Researcher: The starting design is a 69-residue minibinder against a peptidase from Cytophagales. How does it sit?

Target sequence: MKTLIGRKDKADFPELLLTNINVKINTGAYTSSIHCNDFQELEEDGETYVEFCLLNPTNPKHSGQRIKTKHFEKKVIKNAQGELEESLILKTIVVIFGQEHLIDLALRTPTDSKYPVSLGRKFLSNRFMVDTSERDLSFKRKQNYRSRKRY

Starting design: GDEEVEARMREIYETYAAKIRAARSQEEKRDLYLEAVNELADAFEKGTDPEMLRSERYNILMRLQELLQ

In silico complex, binder last:
């Protein structure tokens, strides 16, 4: 059974220390993505890691926190300009509608968009039905739970 | 089997919960949390049932995050 999702919402990425991050629902893209200011590959003890700092520095959720992980893959995919570029794809957890999901998340150069995260068809398929007249359905549910729990 | 993966995840929780409780700064707590994230992901990759193991992985992450506050 598919959950109804609007054109935009907020989600958590617990492994990335991001809470209530703006996401847009993007049926025009296959792979989900997140803004990443920089990244580099490192080798430690014979293993390859990627280290990065997420979001545009101008984003209020940007913290400067460097994250290091070996749970990624490299792929050549088209960027927002339609050009081929090597991208790192994180394999991580997203939380939306109170449910954790595994997600592949491409690191992309920040734009002026206020949506640092784009949720693509790979994530949306078989999980969600999109109603573009709706917004913030998950976040509104989350706020109602918080209000009730306080009392 | 996946029983060993679940046991490893619980061991990771106990190890990092103790370290985070003993940490003296928010920066140290955050760094320990991120270490635990990688350890849990390593354990998760050895499993055979990602749907069941995802739930346990997430539950442990949330319990560790409560200690960061």

Modeller: All structures and binding effects here are computed, not measured. The binder's second helix runs along target Pro14, Glu15 and Leu17, then Gln65 to His71. Its third helix also meets Pro14 and Glu15, and covers target Ile93, Val95 and Glu100 to Leu102. This is our initial working design, and each mutant is built on and compared with whichever is current.

Researcher: Is binding gained or reduced with Arg30Leu/Asn38Gln/Leu68Trp?

Modeller: Greatly reduced, in the prediction, with no reliable placement. Binder Arg30 hydrogen-bonds to target Gln65, which leucine cannot do. Binder Asn38 bonds to target Thr69 and the Lys68 backbone, where glutamine may be too long.

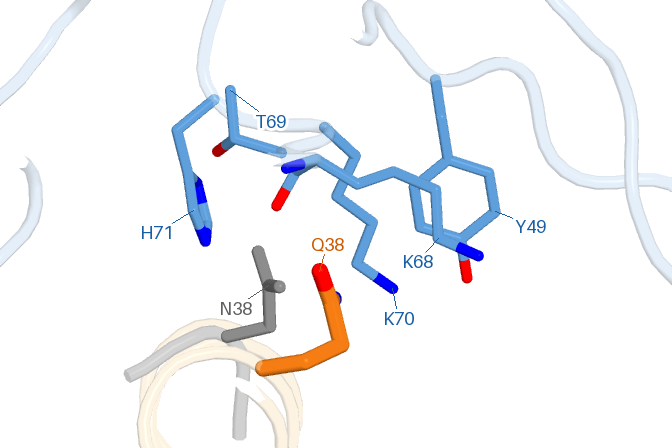
Asn38Gln near target Lys68 and Thr69, with the old side chain gray, the new one orange and target residues blue. In every panel, a dashed line is a polar contact in that particular model; the text goes by what most predictions agree on, which may be fewer bonds.

Researcher: Would Thr48Lys/Leu61Val be a gain or a loss for binding?

Modeller: Neither, by the prediction. Binder position 48 makes no lasting contact either way. Val61 keeps leucine's contact with target Glu15 and adds Pro14, while binder Asp42 loses its bonds to target Lys70 and His71.

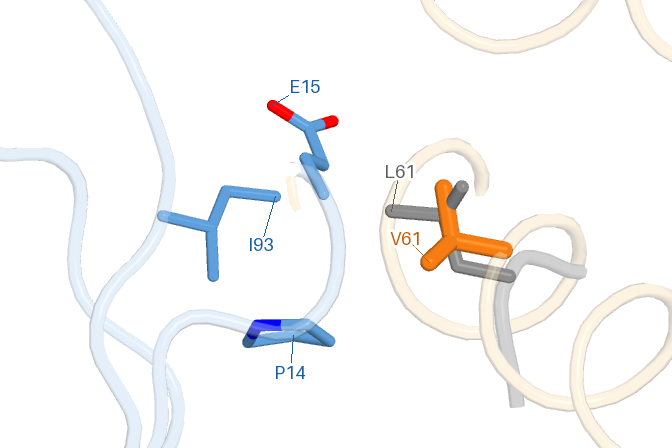
Leu61Val with target Pro14, Glu15 and Ile93.

Researcher: Is complex formation favoured or disfavoured by Pro50Asp/Arg54Lys/Leu61Phe?

Modeller: Neither; predicted formation is about the same. Binder Lys54 gives up arginine's salt bridge and backbone hydrogen bond to target Glu100. Phe61 adds contacts with target Pro14 and Ile93, which may compensate.

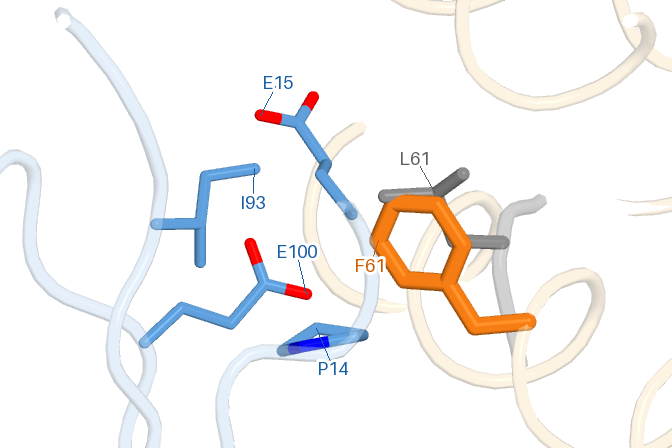
Leu61Phe with target Pro14, Glu15, Ile93 and Glu100.

Researcher: Is binding gained or reduced with Asp42Glu/Arg54Trp/Arg57Lys?

Modeller: Predicted binding is sharply reduced, and no dependable pose emerges. The original binder residues form salt bridges to target Lys70, Glu100 and Glu15, respectively. Bulky, uncharged tryptophan is the most drastic change, but its effect isn't isolated.

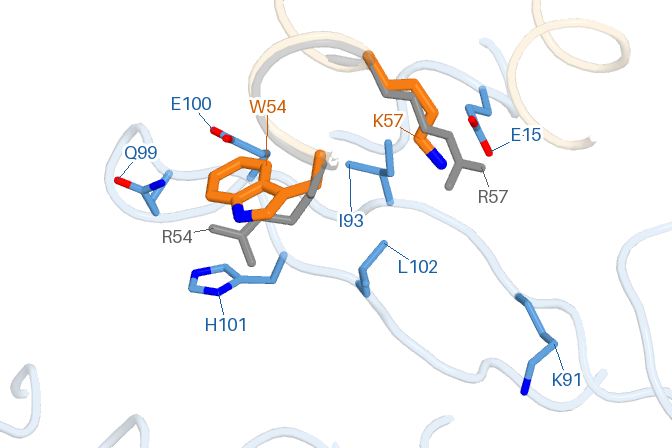
Arg54Trp/Arg57Lys overlaid on the earlier pose, with target Glu15, Ile93 and Glu100.

Researcher: Would Asn38Ser/Phe44Tyr/Arg54His be a gain or a loss?

Modeller: A predicted loss. Binder Ser38, perhaps too short, loses the hydrogen bonds to target Lys68 and Thr69. Tyr44 only grazes target Leu102, where phenylalanine packed. His54 reaches target Ile93 but drops the bonds to Glu100.

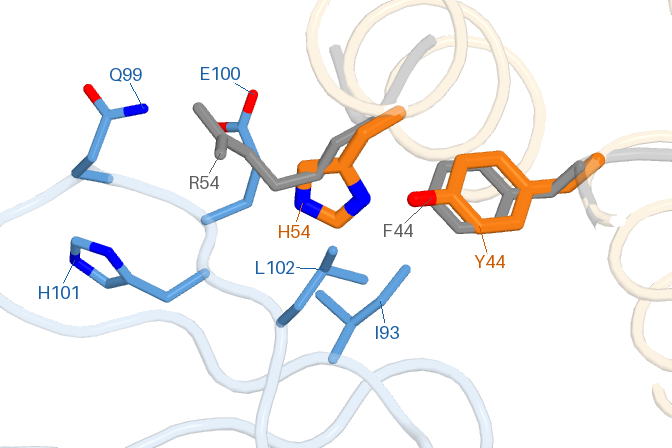
Arg54His/Phe44Tyr with target Ile93, Glu100 and Leu102.

Researcher: Is complex formation favoured or disfavoured by Val37Phe/Asn38Arg?

Modeller: Strongly disfavoured in the model, which cannot settle on a pose. Binder Val37 rests against target Glu15, and Asn38 bonds to the Lys68 backbone. Both replacements are much larger and may hold the helix off the surface.

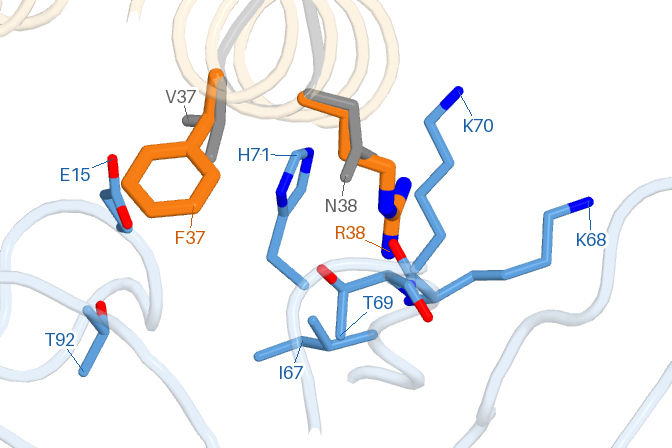
Val37Phe/Asn38Arg overlaid on the earlier pose, with target Glu15, Lys68 and Thr69.

Researcher: Is binding gained or reduced with Glu45Lys/Pro50Leu?

Modeller: Reduced, as predicted here. Binder Lys45 still touches target His71 but loses glutamate's hydrogen bond, plausibly because lysine cannot accept one. Leu50 loses proline's faint contact with target Leu102.

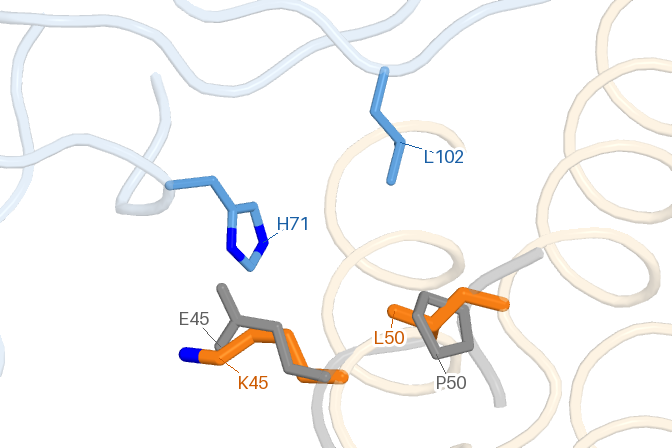
Glu45Lys/Pro50Leu with target His71 and Leu102.

Researcher: Would Val37Lys/Arg57Tyr/Tyr58Trp be a gain or a loss?

Modeller: A large predicted loss, leaving the placement uncertain. Binder Tyr57 cannot replace arginine's salt bridge to target Glu15. Lysine and tryptophan may also crowd the spots where Val37 meets target Glu15 and Tyr58 meets Pro14, Val95 and Glu100.

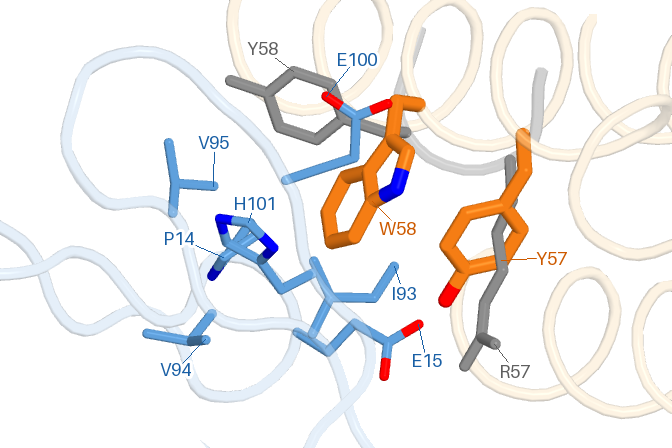
Tyr58Trp/Arg57Tyr overlaid on the earlier pose, with target Pro14, Glu15, Val95 and Glu100.

Researcher: Is complex formation favoured or disfavoured by Glu6Leu/Pro50Glu/Ser55Arg?

Modeller: Favoured, computationally, so this becomes the working design. Binder Glu50 packs against target Leu102, which proline only brushed. Arg55 loses serine's hydrogen bond to target Glu100 but puts positive charge nearby. Position 6 makes no steady contact before or after. The packing may help, though no mutation earns the credit alone.

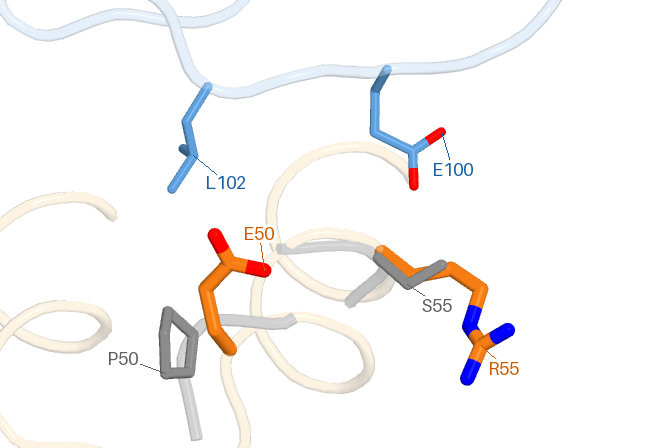
Ser55Arg/Pro50Glu with target Glu100 and Leu102.

Researcher: Is binding gained or reduced with Asp31Asn/Tyr33Ile/Tyr58Lys?

Modeller: Heavily reduced in the prediction, with no trustworthy pose. Binder Asp31 only skims target Gln65, so the tyrosines are likelier causes. Isoleucine lacks the hydroxyl for Tyr33's bond to the target Pro14 backbone, and lysine replaces Tyr58's ring with a charge beside target Val95.

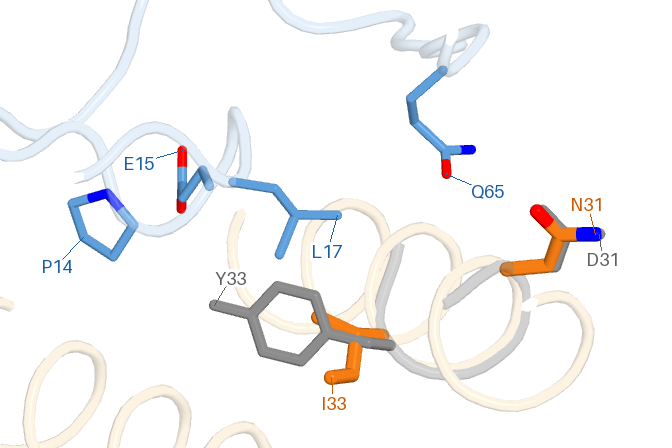
Tyr33Ile/Asp31Asn overlaid on the earlier pose, with target Pro14, Leu17 and Gln65.

Researcher: Would Asn38Arg/Phe44Leu/Tyr58Lys be a gain or a loss?

Modeller: A severe predicted loss, without a convincing placement. Binder Asn38's bonds to target Lys68 and Thr69, Phe44's packing on Leu102 and Tyr58's on Pro14 and Val95 are all at stake. Arg38 might also repel target Lys70.

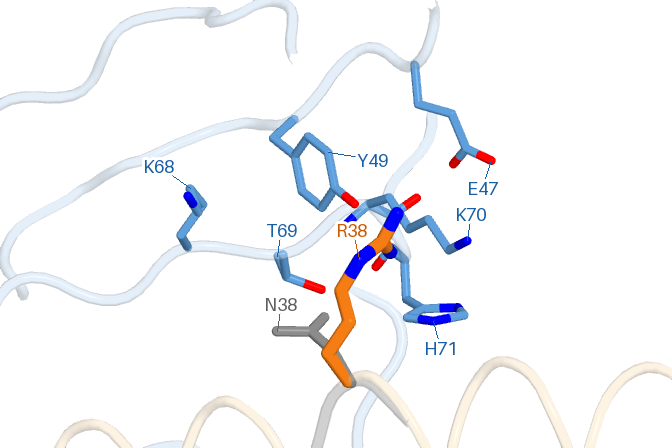
Asn38Arg overlaid on the earlier pose, with target Lys68, Thr69 and Lys70.

Researcher: Is complex formation favoured or disfavoured by Glu39Ala/Arg54Leu?

Modeller: Favoured in the prediction, and both mutations join the working design. Binder Leu54 gives up arginine's hydrogen bond to the target Glu100 backbone, keeps the packing along Glu100 to Leu102, and adds Ile93. A compact hydrophobic side chain plausibly suits the patch between Ile93 and Leu102. Position 39 has no steady target contact, although alanine could stabilise the helix.

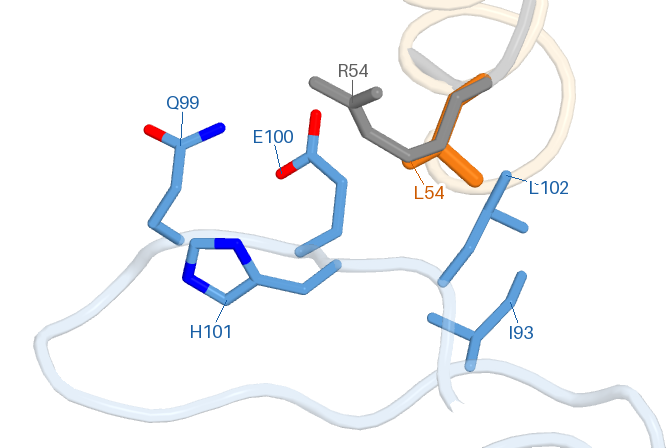
Arg54Leu with target Ile93, Glu100, His101 and Leu102.

Researcher: Is binding gained or reduced with Val37Ile/Tyr58Gln?

Modeller: Much reduced, the model predicts, and the pose is unresolved. Binder Ile37 adds a little bulk against target Glu15, while polar Gln58 replaces the ring covering target Pro14 and Val95. Either could be responsible.

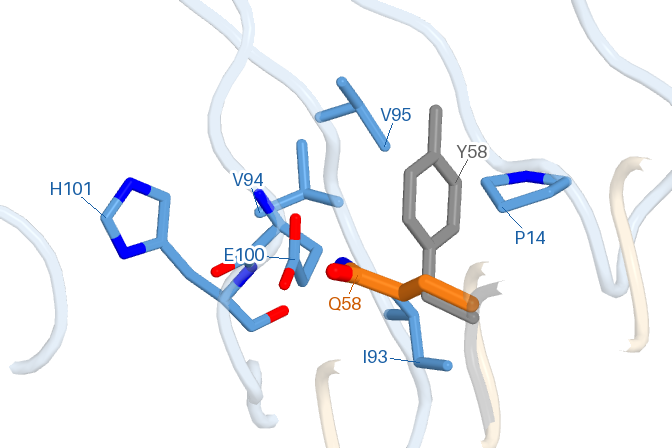
Tyr58Gln overlaid on the earlier pose, with target Pro14, Val95 and Glu100.

Researcher: Would Asp42Glu/Leu54Phe/Tyr58Ala be a gain or a loss?

Modeller: A loss is predicted. Binder Ala58 no longer reaches target Pro14 or Val95, probably leaving a gap. Glu42 keeps the salt bridge to target Lys70 but loses the His71 hydrogen bond. Phe54 touches the same residues as leucine.

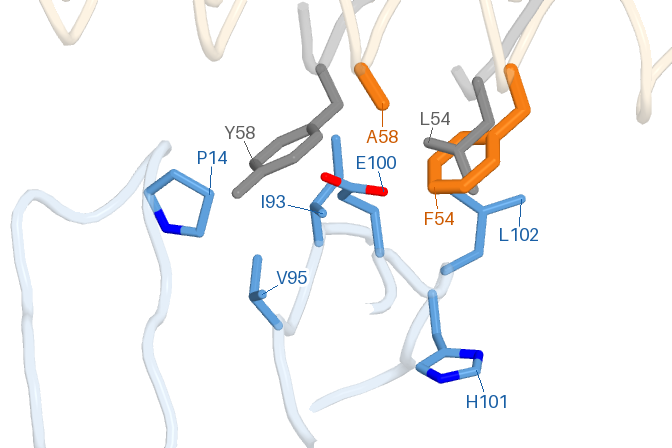
Leu54Phe/Tyr58Ala with target Pro14, Ile93, Val95 and Leu102.

Researcher: Is complex formation favoured or disfavoured by Glu45Asp/Arg57Lys?

Modeller: Neither; modelled formation is essentially unaffected. Both mutations preserve charge. Binder Asp45 still hydrogen-bonds to target His71, and Lys57 still pairs with target Glu15 and lies against Ile93.

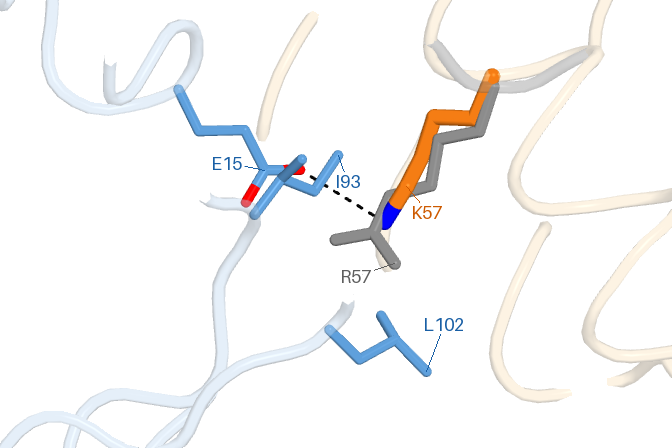
Arg57Lys with target Glu15, Ile93 and Leu102.

Researcher: Is binding gained or reduced with Glu50Pro/Leu54Arg?

Modeller: Greatly reduced, by prediction. Both binder positions revert to their starting residues. Arg54 forms a salt bridge and backbone hydrogen bond with target Glu100 but loses Ile93 and His101, while Pro50 loses target Leu102. Packing seems worth more here than those polar bonds.

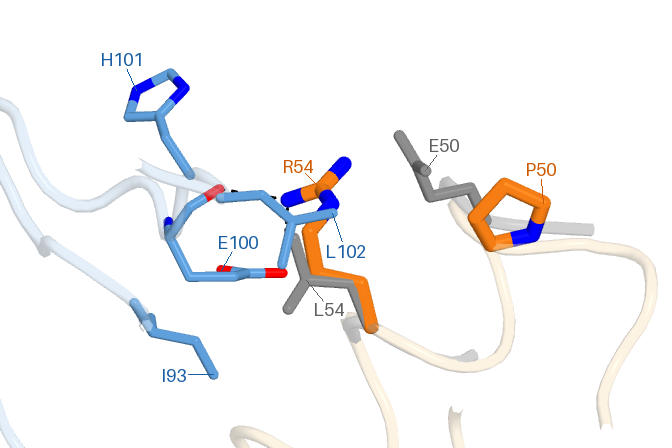
Leu54Arg/Glu50Pro with target Ile93, Glu100, His101 and Leu102.

Researcher: Would Arg57Lys/Leu61Glu be a gain or a loss?

Modeller: A large computed loss, with no credible pose. Binder Lys57 was tolerated alongside Asp45, so suspicion falls on Glu61. It puts negative charge where leucine packs against target Glu15, likely causing repulsion.

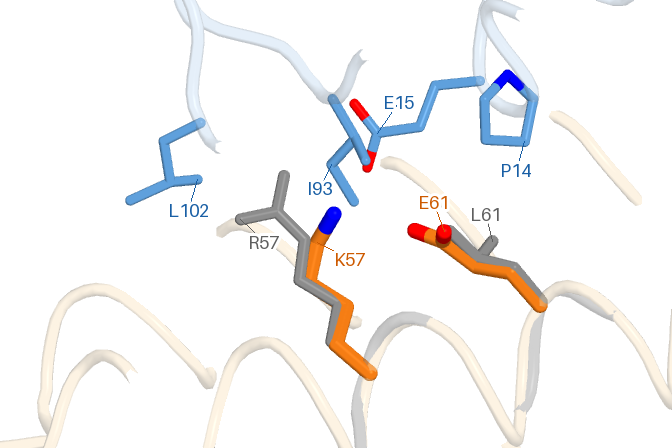
Arg57Lys/Leu61Glu overlaid on the earlier pose, with target Pro14, Glu15 and Ile93.

Researcher: Is complex formation favoured or disfavoured by Phe44His/Arg55Ser?

Modeller: Neither; the prediction hardly moves. In the working design, binder Phe44 packs on target Leu102 and Arg55 now forms a salt bridge with target Glu100. Both replacements barely reach those partners, so the contacts don't explain the tolerance.

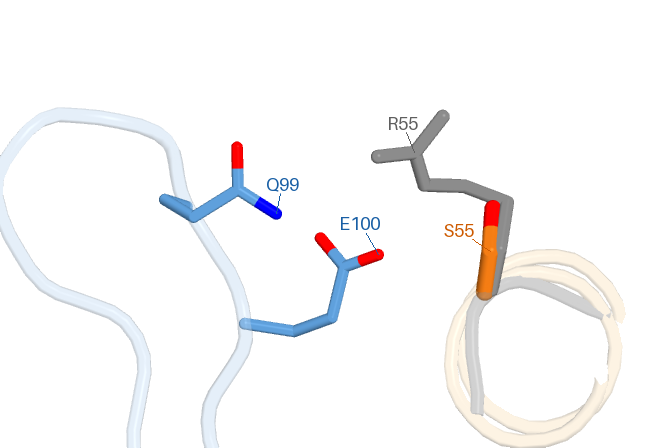
Arg55Ser with target Gln99 and Glu100.

Researcher: Which design comes out best overall?

Modeller: The working design carrying Glu6Leu/Glu39Ala/Pro50Glu/Arg54Leu/Ser55Arg. It is predicted to bind far better than the start, with a confidently modelled interface.

Final design: GDEEVLARMREIYETYAAKIRAARSQEEKRDLYLEAVNALADAFEKGTDEEMLLRERYNILMRLQELLQ

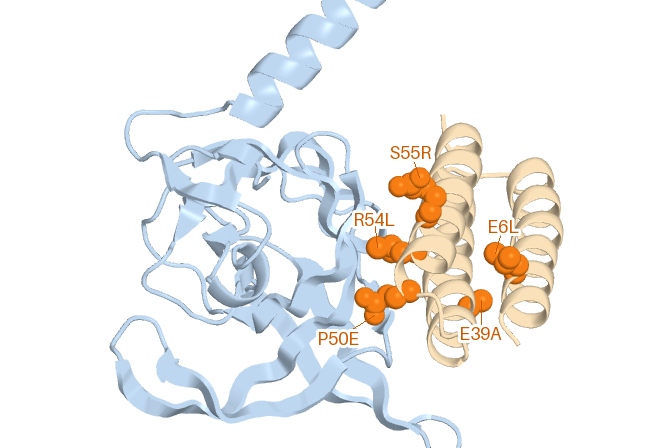
The whole final complex, with the target pale blue, the binder pale orange and side chains that differ from the start as orange spheres.

Researcher: What does this target want from a binder?

Modeller: The predictions favour covering target Ile93 and Glu100 to Leu102 with leucine at binder position 54, supported by glutamate at 50. They favour keeping binder Tyr58 over target Pro14 and Val95, Val37 against Glu15, and Asn38 bonded to Lys68 and Thr69. Every mutant altering 37, 38 or 58 is predicted to bind worse, though always alongside other mutations.

Beside target Glu15, they favour a positive residue at binder 57 and a hydrophobic one at 61, where leucine, valine and phenylalanine all appear acceptable. Acidic residues at binder 42 and 45 suit target Lys70 and His71. Binder Arg30 and Tyr33 seem worth keeping for their hydrogen bonds, while 44 and 55 look more forgiving.

The predictions argue against extra bulk at binder 37 or 38, replacing Tyr58, an acid at 61, and giving up the packing at 50 and 54 for polar bonds to target Glu100.